# Mutating a nanobody against Pseudomonas ribosomal protein L7/L12

A glycine sits just past the end of a helix in the target, the 50S ribosomal protein L7/L12 of Pseudomonas. With no side chain, it leaves its backbone open to an approaching nanobody.

Target sequence: MEHPSMSTDEQEAAAYEETEFVVVLLDAGVKKTDVIKAIRESTGLGLKEAKAIVDAAPAQILTVNSMGAAVAKQNAETIKKILEEAGAKVEIR

Starting nanobody: QVQLVESGGGLVQVGGSLRLSCVVSGSISGSVVVGWYRQAPGKRREMVADIIFRDTPLYAGSVKGRFTISRDNAKKTSYLQMNNVKPEDTGVYYCRLRSGSEYWGQGTQVTVSS

Backbone model:
């Protein structure tokens, strides 16, 4: 007998709770101070850590997790847009 | 020394609303990311909402469209407005602040009943 149950949906919901996207700084561009500020204010990182990311580009900035792949992607794209407005080249992986 | 105190938790019926508050005391300078996380029994703590650069909100998919995060910097307070709550919203809600270091409140229980 097939079990069409809510438990299958509950298991899928639980497995769906974590979706990851990696925001990568490809190039900080010419406005490095603005990019450092945008990294700090999007991630909460301290100045030393944000500066190290900029100095090491290409470098990973953060991993974005969320329930639902579409929303996790949207959150990562929001952070990417913030960084691009500061002058950076950014990729989501 | 930085302390975060949540309030506003309690019992709420399915489809109802509840507003959580988090008051920050102590001195914090520089850039601040504020957010709300939650933990249901037997599950790991998960992000609910963050406010990042220029007060831009980010949400978990499970709450987007139903919850709203905001803050009042003059009162050093963040808010989570929970609307149209569901049983899966039950858990302990923690406010979180990150400014180089990471700070957590003690948590406030939200229980959604039918």
């Amino acid at each position: 007998m097939e079990h069409p149950s809510m438990s299958t949906d509950e298991q899928e919901a639980a497995a769906y709770e974590e979706t990851e996207f990696v925001v990568v700084l490809l190039d900080a561009g010419v406005k490095k101070t603005d990019v450092i500020k945008a990294i700090r204010e999007s991630t909460g990182l301290g100045l030393k850590e944000a500066k190290a990311i900029v100095d090491a580009a290409p470098a990973q900035i953060l991993t974005v997790n969320s329930m639902g792949a579409a929303v996790a992607k949207q959150n990562a794209e929001t952070i990417k847009k913030i960084l691009e407005e500061a002058g950076a080249k950014v990729e989501i992986r | 020394q930085v302390q975060l105190v949540e309030s506003g938790g309690g019992l709420v019926q399915v489809g109802g609303s509840l507003r959580l508050s988090c008051v920050v005391s102590g001195s914090i300078s520089g850039s601040v990311v504020v957010g709300w996380y939650r933990q249901a029994p037997g599950k790991r703590r998960e992000m609910v909402a963050d406010i990042i650069f220029r007060d831009t909100p980010l949400y978990a998919g499970s709450v987007k469209g139903r919850f709203t995060i905001s803050r009042d910097n003059a009162k050093k307070t963040s808010y989570l407005q929970m609307n149209n709550v569901k049983p899966e919203d039950t858990g302990v809600y923690y406010c979180r602040l990150r400014s180089g270091s990471e700070y957590w409140g003690q948590g406030t229980q939200v229980t959604v009943s039918s």

All structures and binding effects here were computed, and none has been tested in an experiment. Residues are numbered sequentially along each chain, without an antibody numbering scheme.

In the starting model, the nanobody's CDR3 loop met that glycine, G44. CDR1 lay against target R40, E41, T43 and G44, while CDR2 reached from E41 to a second helix carrying N75, T78, I79 and I82.

## L58→M and R98→Q

L58→M with R98→Q appeared to impair predicted binding severely. In CDR2, L58 had rested on target N75, T78 and I79, while R98 in CDR3 had covered G44. The variant could not be placed reliably, so its new contacts were unknown, and the starting design was kept.

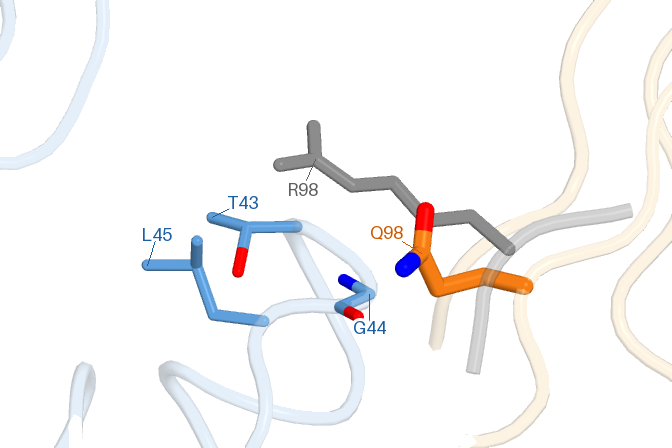
R98→Q overlaid on the earlier pose, with the old side chain gray, the new one orange, and target T43, G44 and L45 blue. Here and below, any dashes link polar atoms that lie close in one sampled model; a bond that most other predictions lack is treated as absent in the text.

## I52→L and S99→Y

Following I52→L and S99→Y, the modelled complex was far less stable. I52 in CDR2 had touched target S42 and I82, and S99 in CDR3 had grazed G44. A bulky tyrosine may have been hard to accommodate, but no dependable pose emerged to show it.

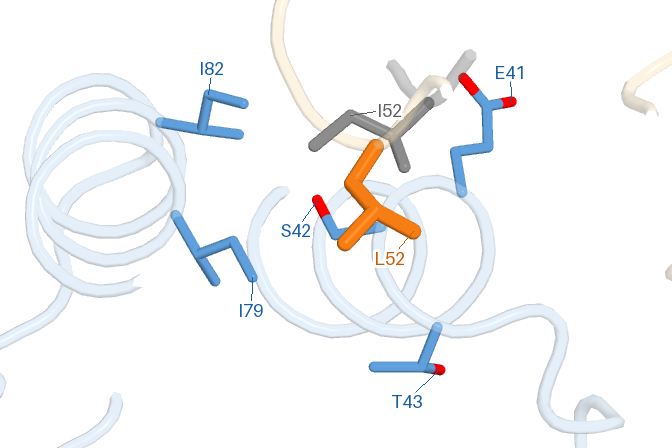
I52→L overlaid on the earlier pose near target S42, I79 and I82.

## S31→Y and L58→I

The S31→Y, L58→I variant had much weaker predicted binding than the best design so far, and no clear pose. S31 in CDR1 had lain against target R40 and hydrogen-bonded to E41. Tyrosine might have crowded that spot, or isoleucine's earlier branch might have fitted the second helix poorly.

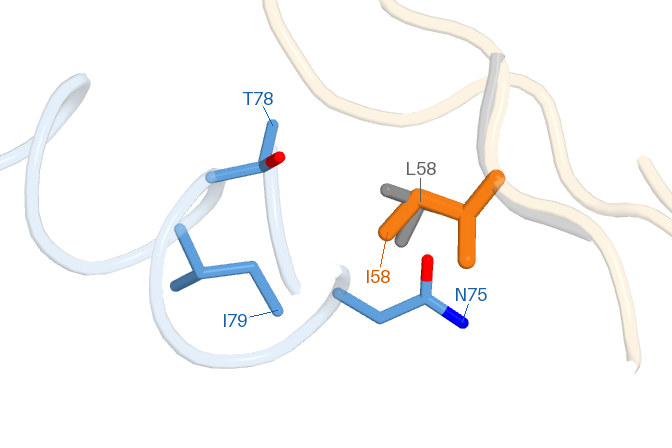
L58→I overlaid on the earlier pose beside target N75, T78 and I79.

## S31→P and L58→V

S31→P with L58→V appeared to weaken binding greatly in the model, leaving the placement uncertain. Proline removed the hydroxyl that had bonded to target E41, and valine shortened the side chain facing N75, T78 and I79. Either loss could have mattered.

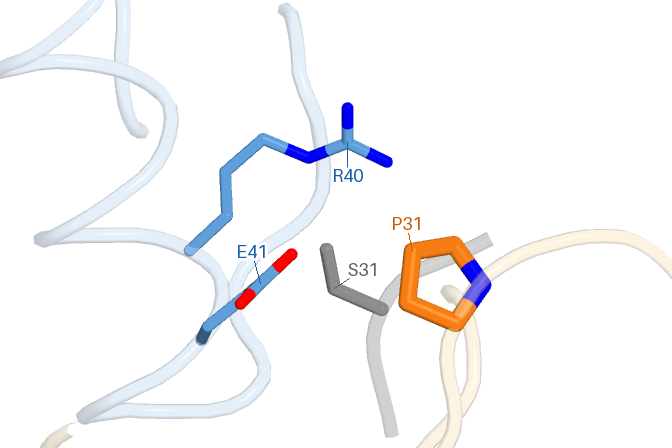
S31→P overlaid on the earlier pose beside target R40 and E41.

## I52→L and R98→P

After I52→L and R98→P, the complex was predicted to be much less stable, with no trustworthy arrangement. The old side chains had met target S42 and I82, and G44, respectively. Proline restricts the backbone and may have distorted CDR3.

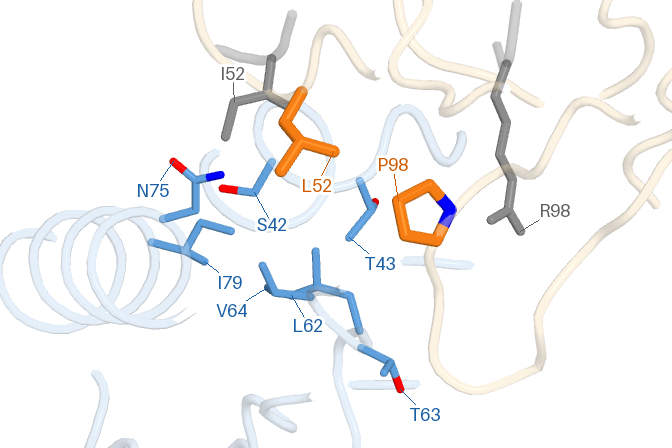
I52→L and R98→P, with target residues including S42, T43, N75 and I79.

## T56→N and S99→D

For the T56→N, S99→D variant, computed binding fell far below that of the best design so far. T56 in CDR2 had only brushed target T78 and I82, as S99 had G44. Such light contacts did not explain the drop, and the new ones could not be resolved.

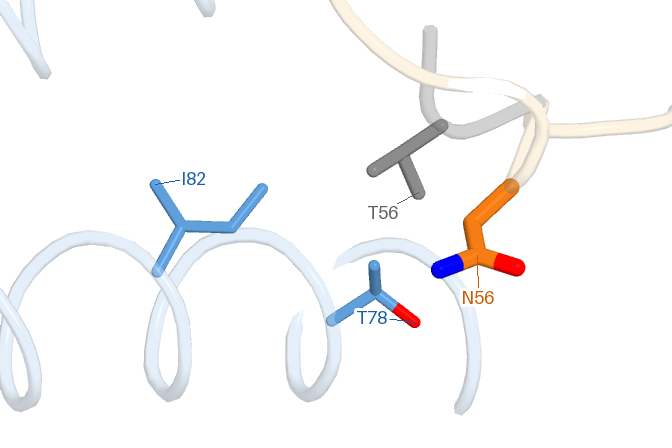
T56→N overlaid on the earlier pose near target T78 and I82.

## S31→R and R98→G

S31→R with R98→G appeared to damage predicted binding badly and gave no reliable pose. One mutation put a positive charge where serine had touched target R40, and the other removed the side chain covering G44. Repulsion and lost packing were both plausible.

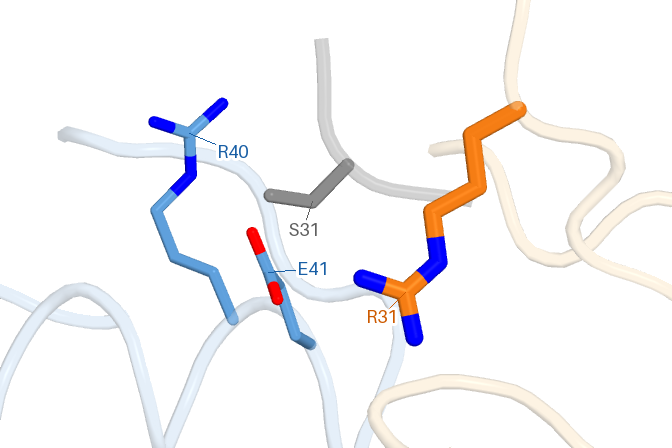
S31→R overlaid on the earlier pose beside target R40 and E41.

## S31→T and I52→L

Following S31→T and I52→L, the modelled complex was more stable, and this variant replaced the start as the best design so far. T31 still lay against target R40 and E41, though without the hydrogen bond. L52 kept its contact with S42, but both it and binder F53 lost touch with I82.

Meanwhile, R54 in CDR2 settled against target E41 and formed a salt bridge, which may have outweighed those losses and its new proximity to the target's positive K37. I52→L had also appeared in two poor variants, a reminder that a pair's result cannot be assigned to either member.

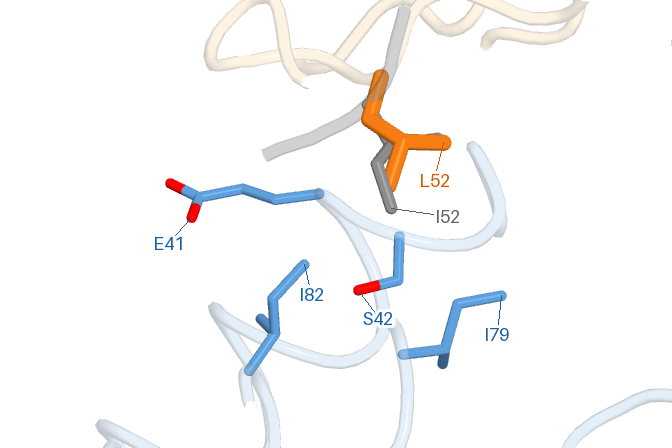
I52→L with target E41, S42, I79 and I82.

## T31→S and R54→S

The T31→S, R54→S variant was predicted to bind far more weakly than the best design so far and could not be positioned with confidence. Position 31, beside target R40 and E41, merely returned to serine. Losing R54's salt bridge to E41 seemed the likelier cause, although it was not tested alone.

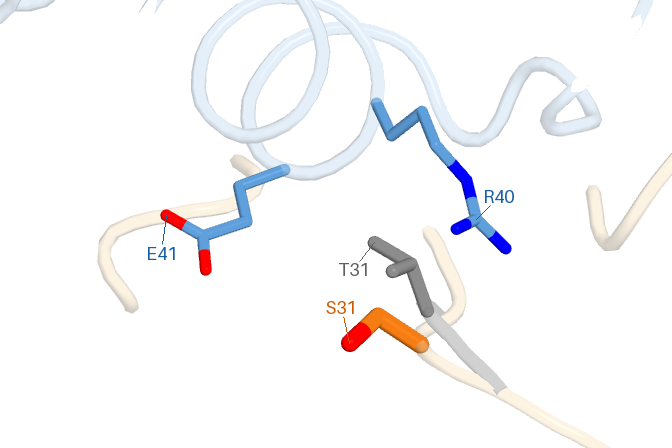
T31→S overlaid on the earlier pose beside target R40 and E41.

## F53→L and G100→R

F53→L with G100→R appeared to impair modelled binding sharply, with no settled pose. Both positions had made backbone-to-backbone hydrogen bonds, F53 with target E41 and G100, in CDR3, with target G44. Two glycines can approach closely, and arginine may have prevented that.

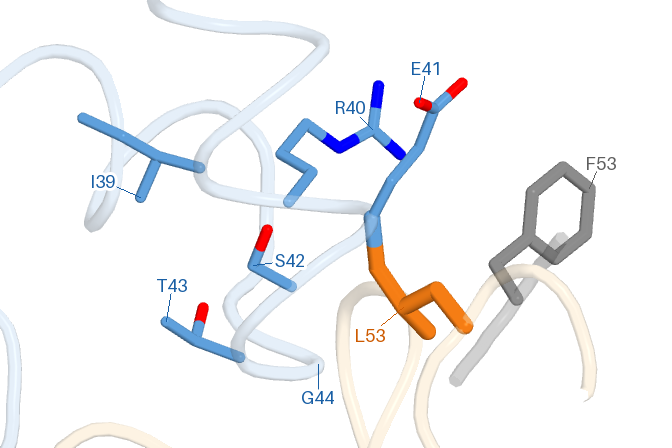
F53→L beside the target stretch from I39 to G44.

## R98→N and G100→L

With R98→N and G100→L, the predicted complex was far less stable and its geometry uncertain. Both CDR3 residues had held target G44, so the pair may have disturbed side-chain packing and a backbone bond at once.

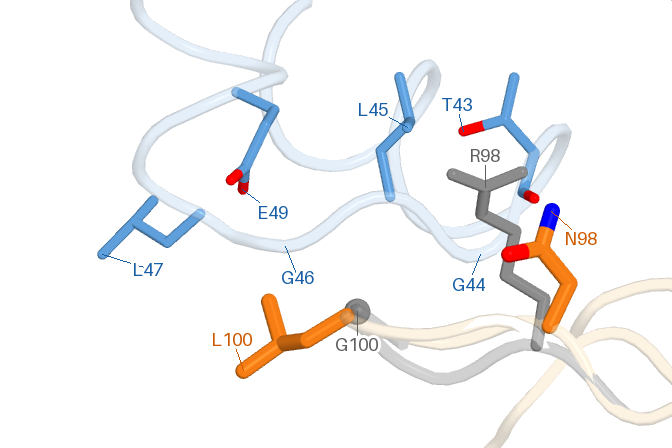
R98→N and G100→L overlaid on the earlier pose near target T43 to L47 and E49.

## V32→A and F53→A

The V32→A, F53→A variant showed stronger predicted binding than the best design so far, and both mutations were carried forward. A53 retained the packing and backbone bond with target E41, suggesting that the aromatic ring was dispensable. Position 32 in CDR1 made no lasting target contact before or after, so the contacts left the gain unexplained.

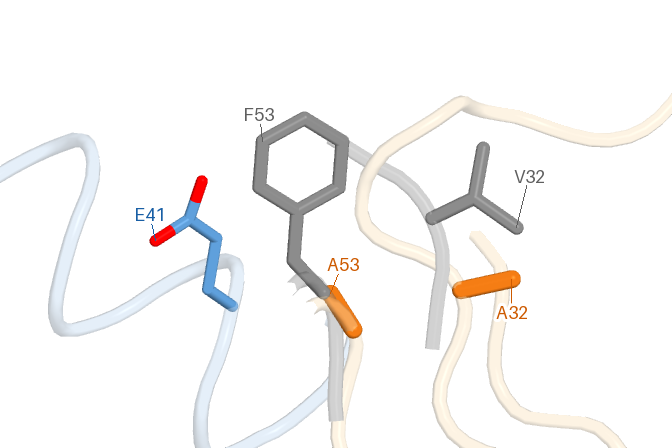
V32→A and F53→A with target E41.

## Y59→I and R98→H

Y59→I with R98→H appeared to reduce computed binding greatly. Yet I59 in CDR2 kept its backbone bond to target N75, while H98 stayed on G44 and added a hydrogen bond to the backbone of T43. These contacts did not account for the loss: an extra hydrogen bond need not mean a better design.

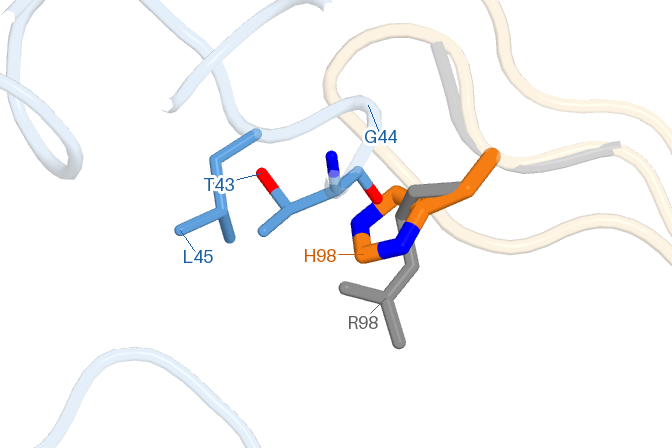
R98→H with target T43, G44 and L45.

## R98→Y and G100→L

Following R98→Y and G100→L, the modelled complex was much less stable and had no dependable pose. A rigid ring replaced the flexible arginine over target G44, and leucine may again have obstructed the backbone bond to that glycine.

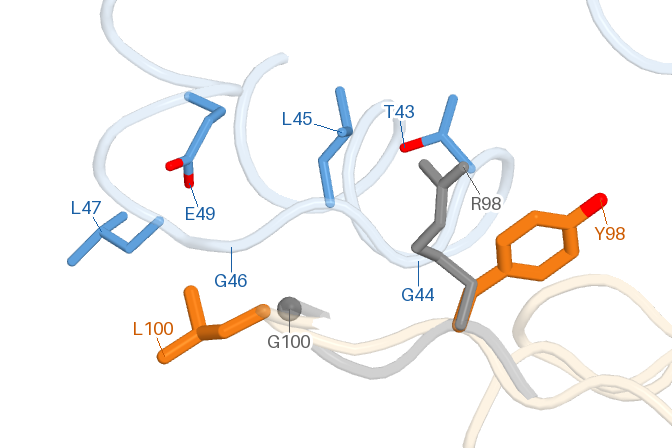
R98→Y and G100→L overlaid on the earlier pose near target T43 to L47 and E49.

## T31→Q and A53→K

Predicted binding of the T31→Q, A53→K variant was far weaker than that of the best design so far. Q31 only skimmed target R40, E41 and G44. K53 gained a salt bridge to E41 but lost its backbone bond, and binder R54 no longer packed there. The new charge pair apparently could not compensate for a looser fit.

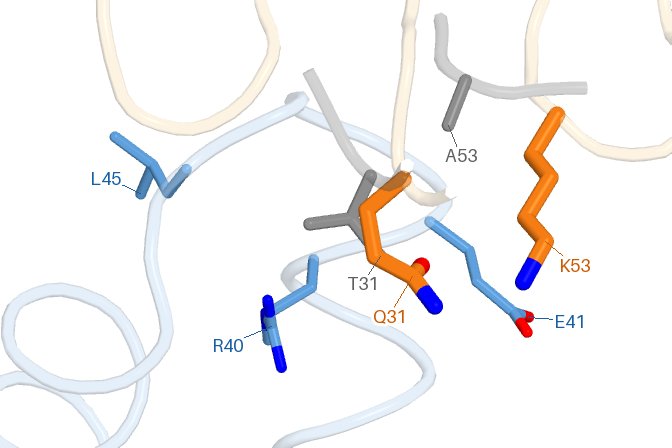
T31→Q and A53→K with target R40, E41 and L45.

## T56→I and R98→L

T56→I with R98→L appeared to impair predicted binding heavily, and no convincing placement emerged. T56 had made glancing contact with target T78 and I82, and R98 had covered G44. Adding hydrophobicity at both positions did not seem to suit these surfaces.

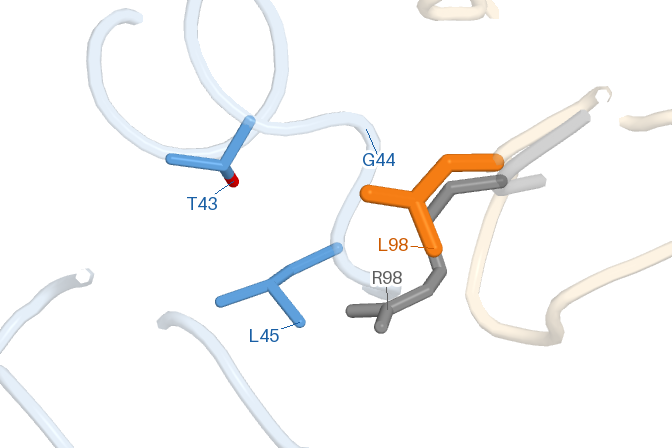
R98→L with target T43, G44 and L45.

## L52→S and R98→K

After L52→S and R98→K, the computed complex was far less stable, and its contacts were uncertain. Serine offered less surface to target S42, while lysine kept the charge over G44 but lacked arginine's flat tip. Preserving that charge was not enough in this pairing.

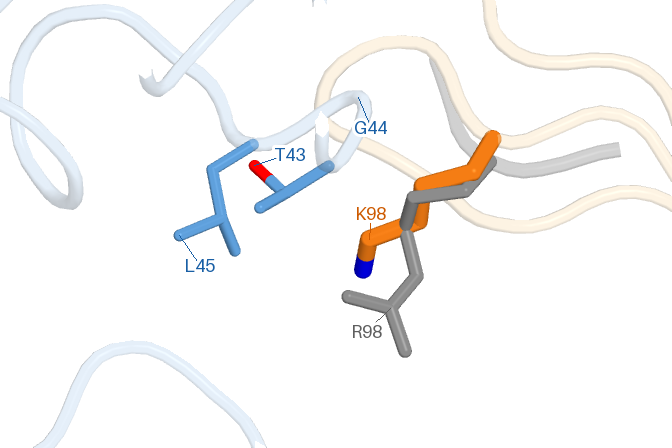
R98→K with target T43, G44 and L45.

## V34→I and S101→G

The V34→I, S101→G variant was predicted to bind more strongly than the best design so far and was kept. Neither position, in CDR1 and CDR3 respectively, touched the target steadily before or after, and framework G61 lost a backbone hydrogen bond to target S66. The contacts offered no explanation, though internal packing or loop shape may have changed.

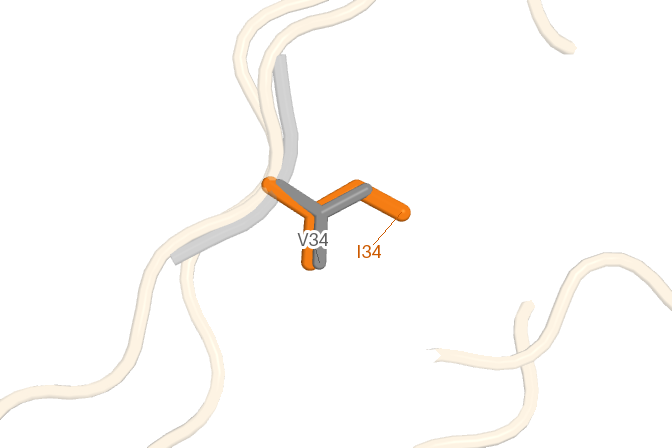
V34→I, with no target residue close enough to be drawn.

## What this target wants from a binder

The best design overall carried S31→T, V32→A, V34→I, I52→L, F53→A and S101→G. Its predicted binding was far better than the start's, with a confidently modelled interface.

Final nanobody: QVQLVESGGGLVQVGGSLRLSCVVSGSISGTAVIGWYRQAPGKRREMVADILARDTPLYAGSVKGRFTISRDNAKKTSYLQMNNVKPEDTGVYYCRLRSGGEYWGQGTQVTVSS

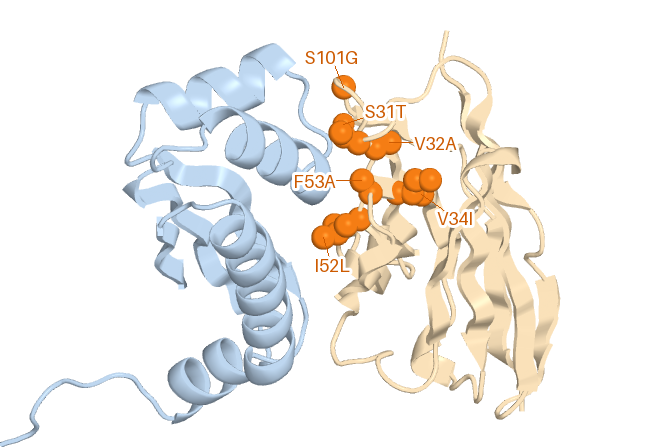
The final complex, with the target pale blue, the binder pale orange and side chains that differ from the start as orange spheres.

The predictions favored a close fit built on backbone hydrogen bonds, from binder A53 to target E41, Y59 to N75, G61 to M67 and G100 to G44. Around target R40 to T43, they favored a compact threonine at binder position 31, leucine at 52, a small alanine at 53 and arginine at 54, alongside the unchanged V33. Along the second helix, binder L58 supplied hydrophobic packing, while K64 met target V71 and Q74. Over target G44, the preferred binder residues were arginine at 98 and glycine at 100.

The predictions argued against large side chains at 31 or 100, and against replacing R54, L58 or R98, even conservatively. Because every mutation came with a partner, these preferences remain inferences from pairs.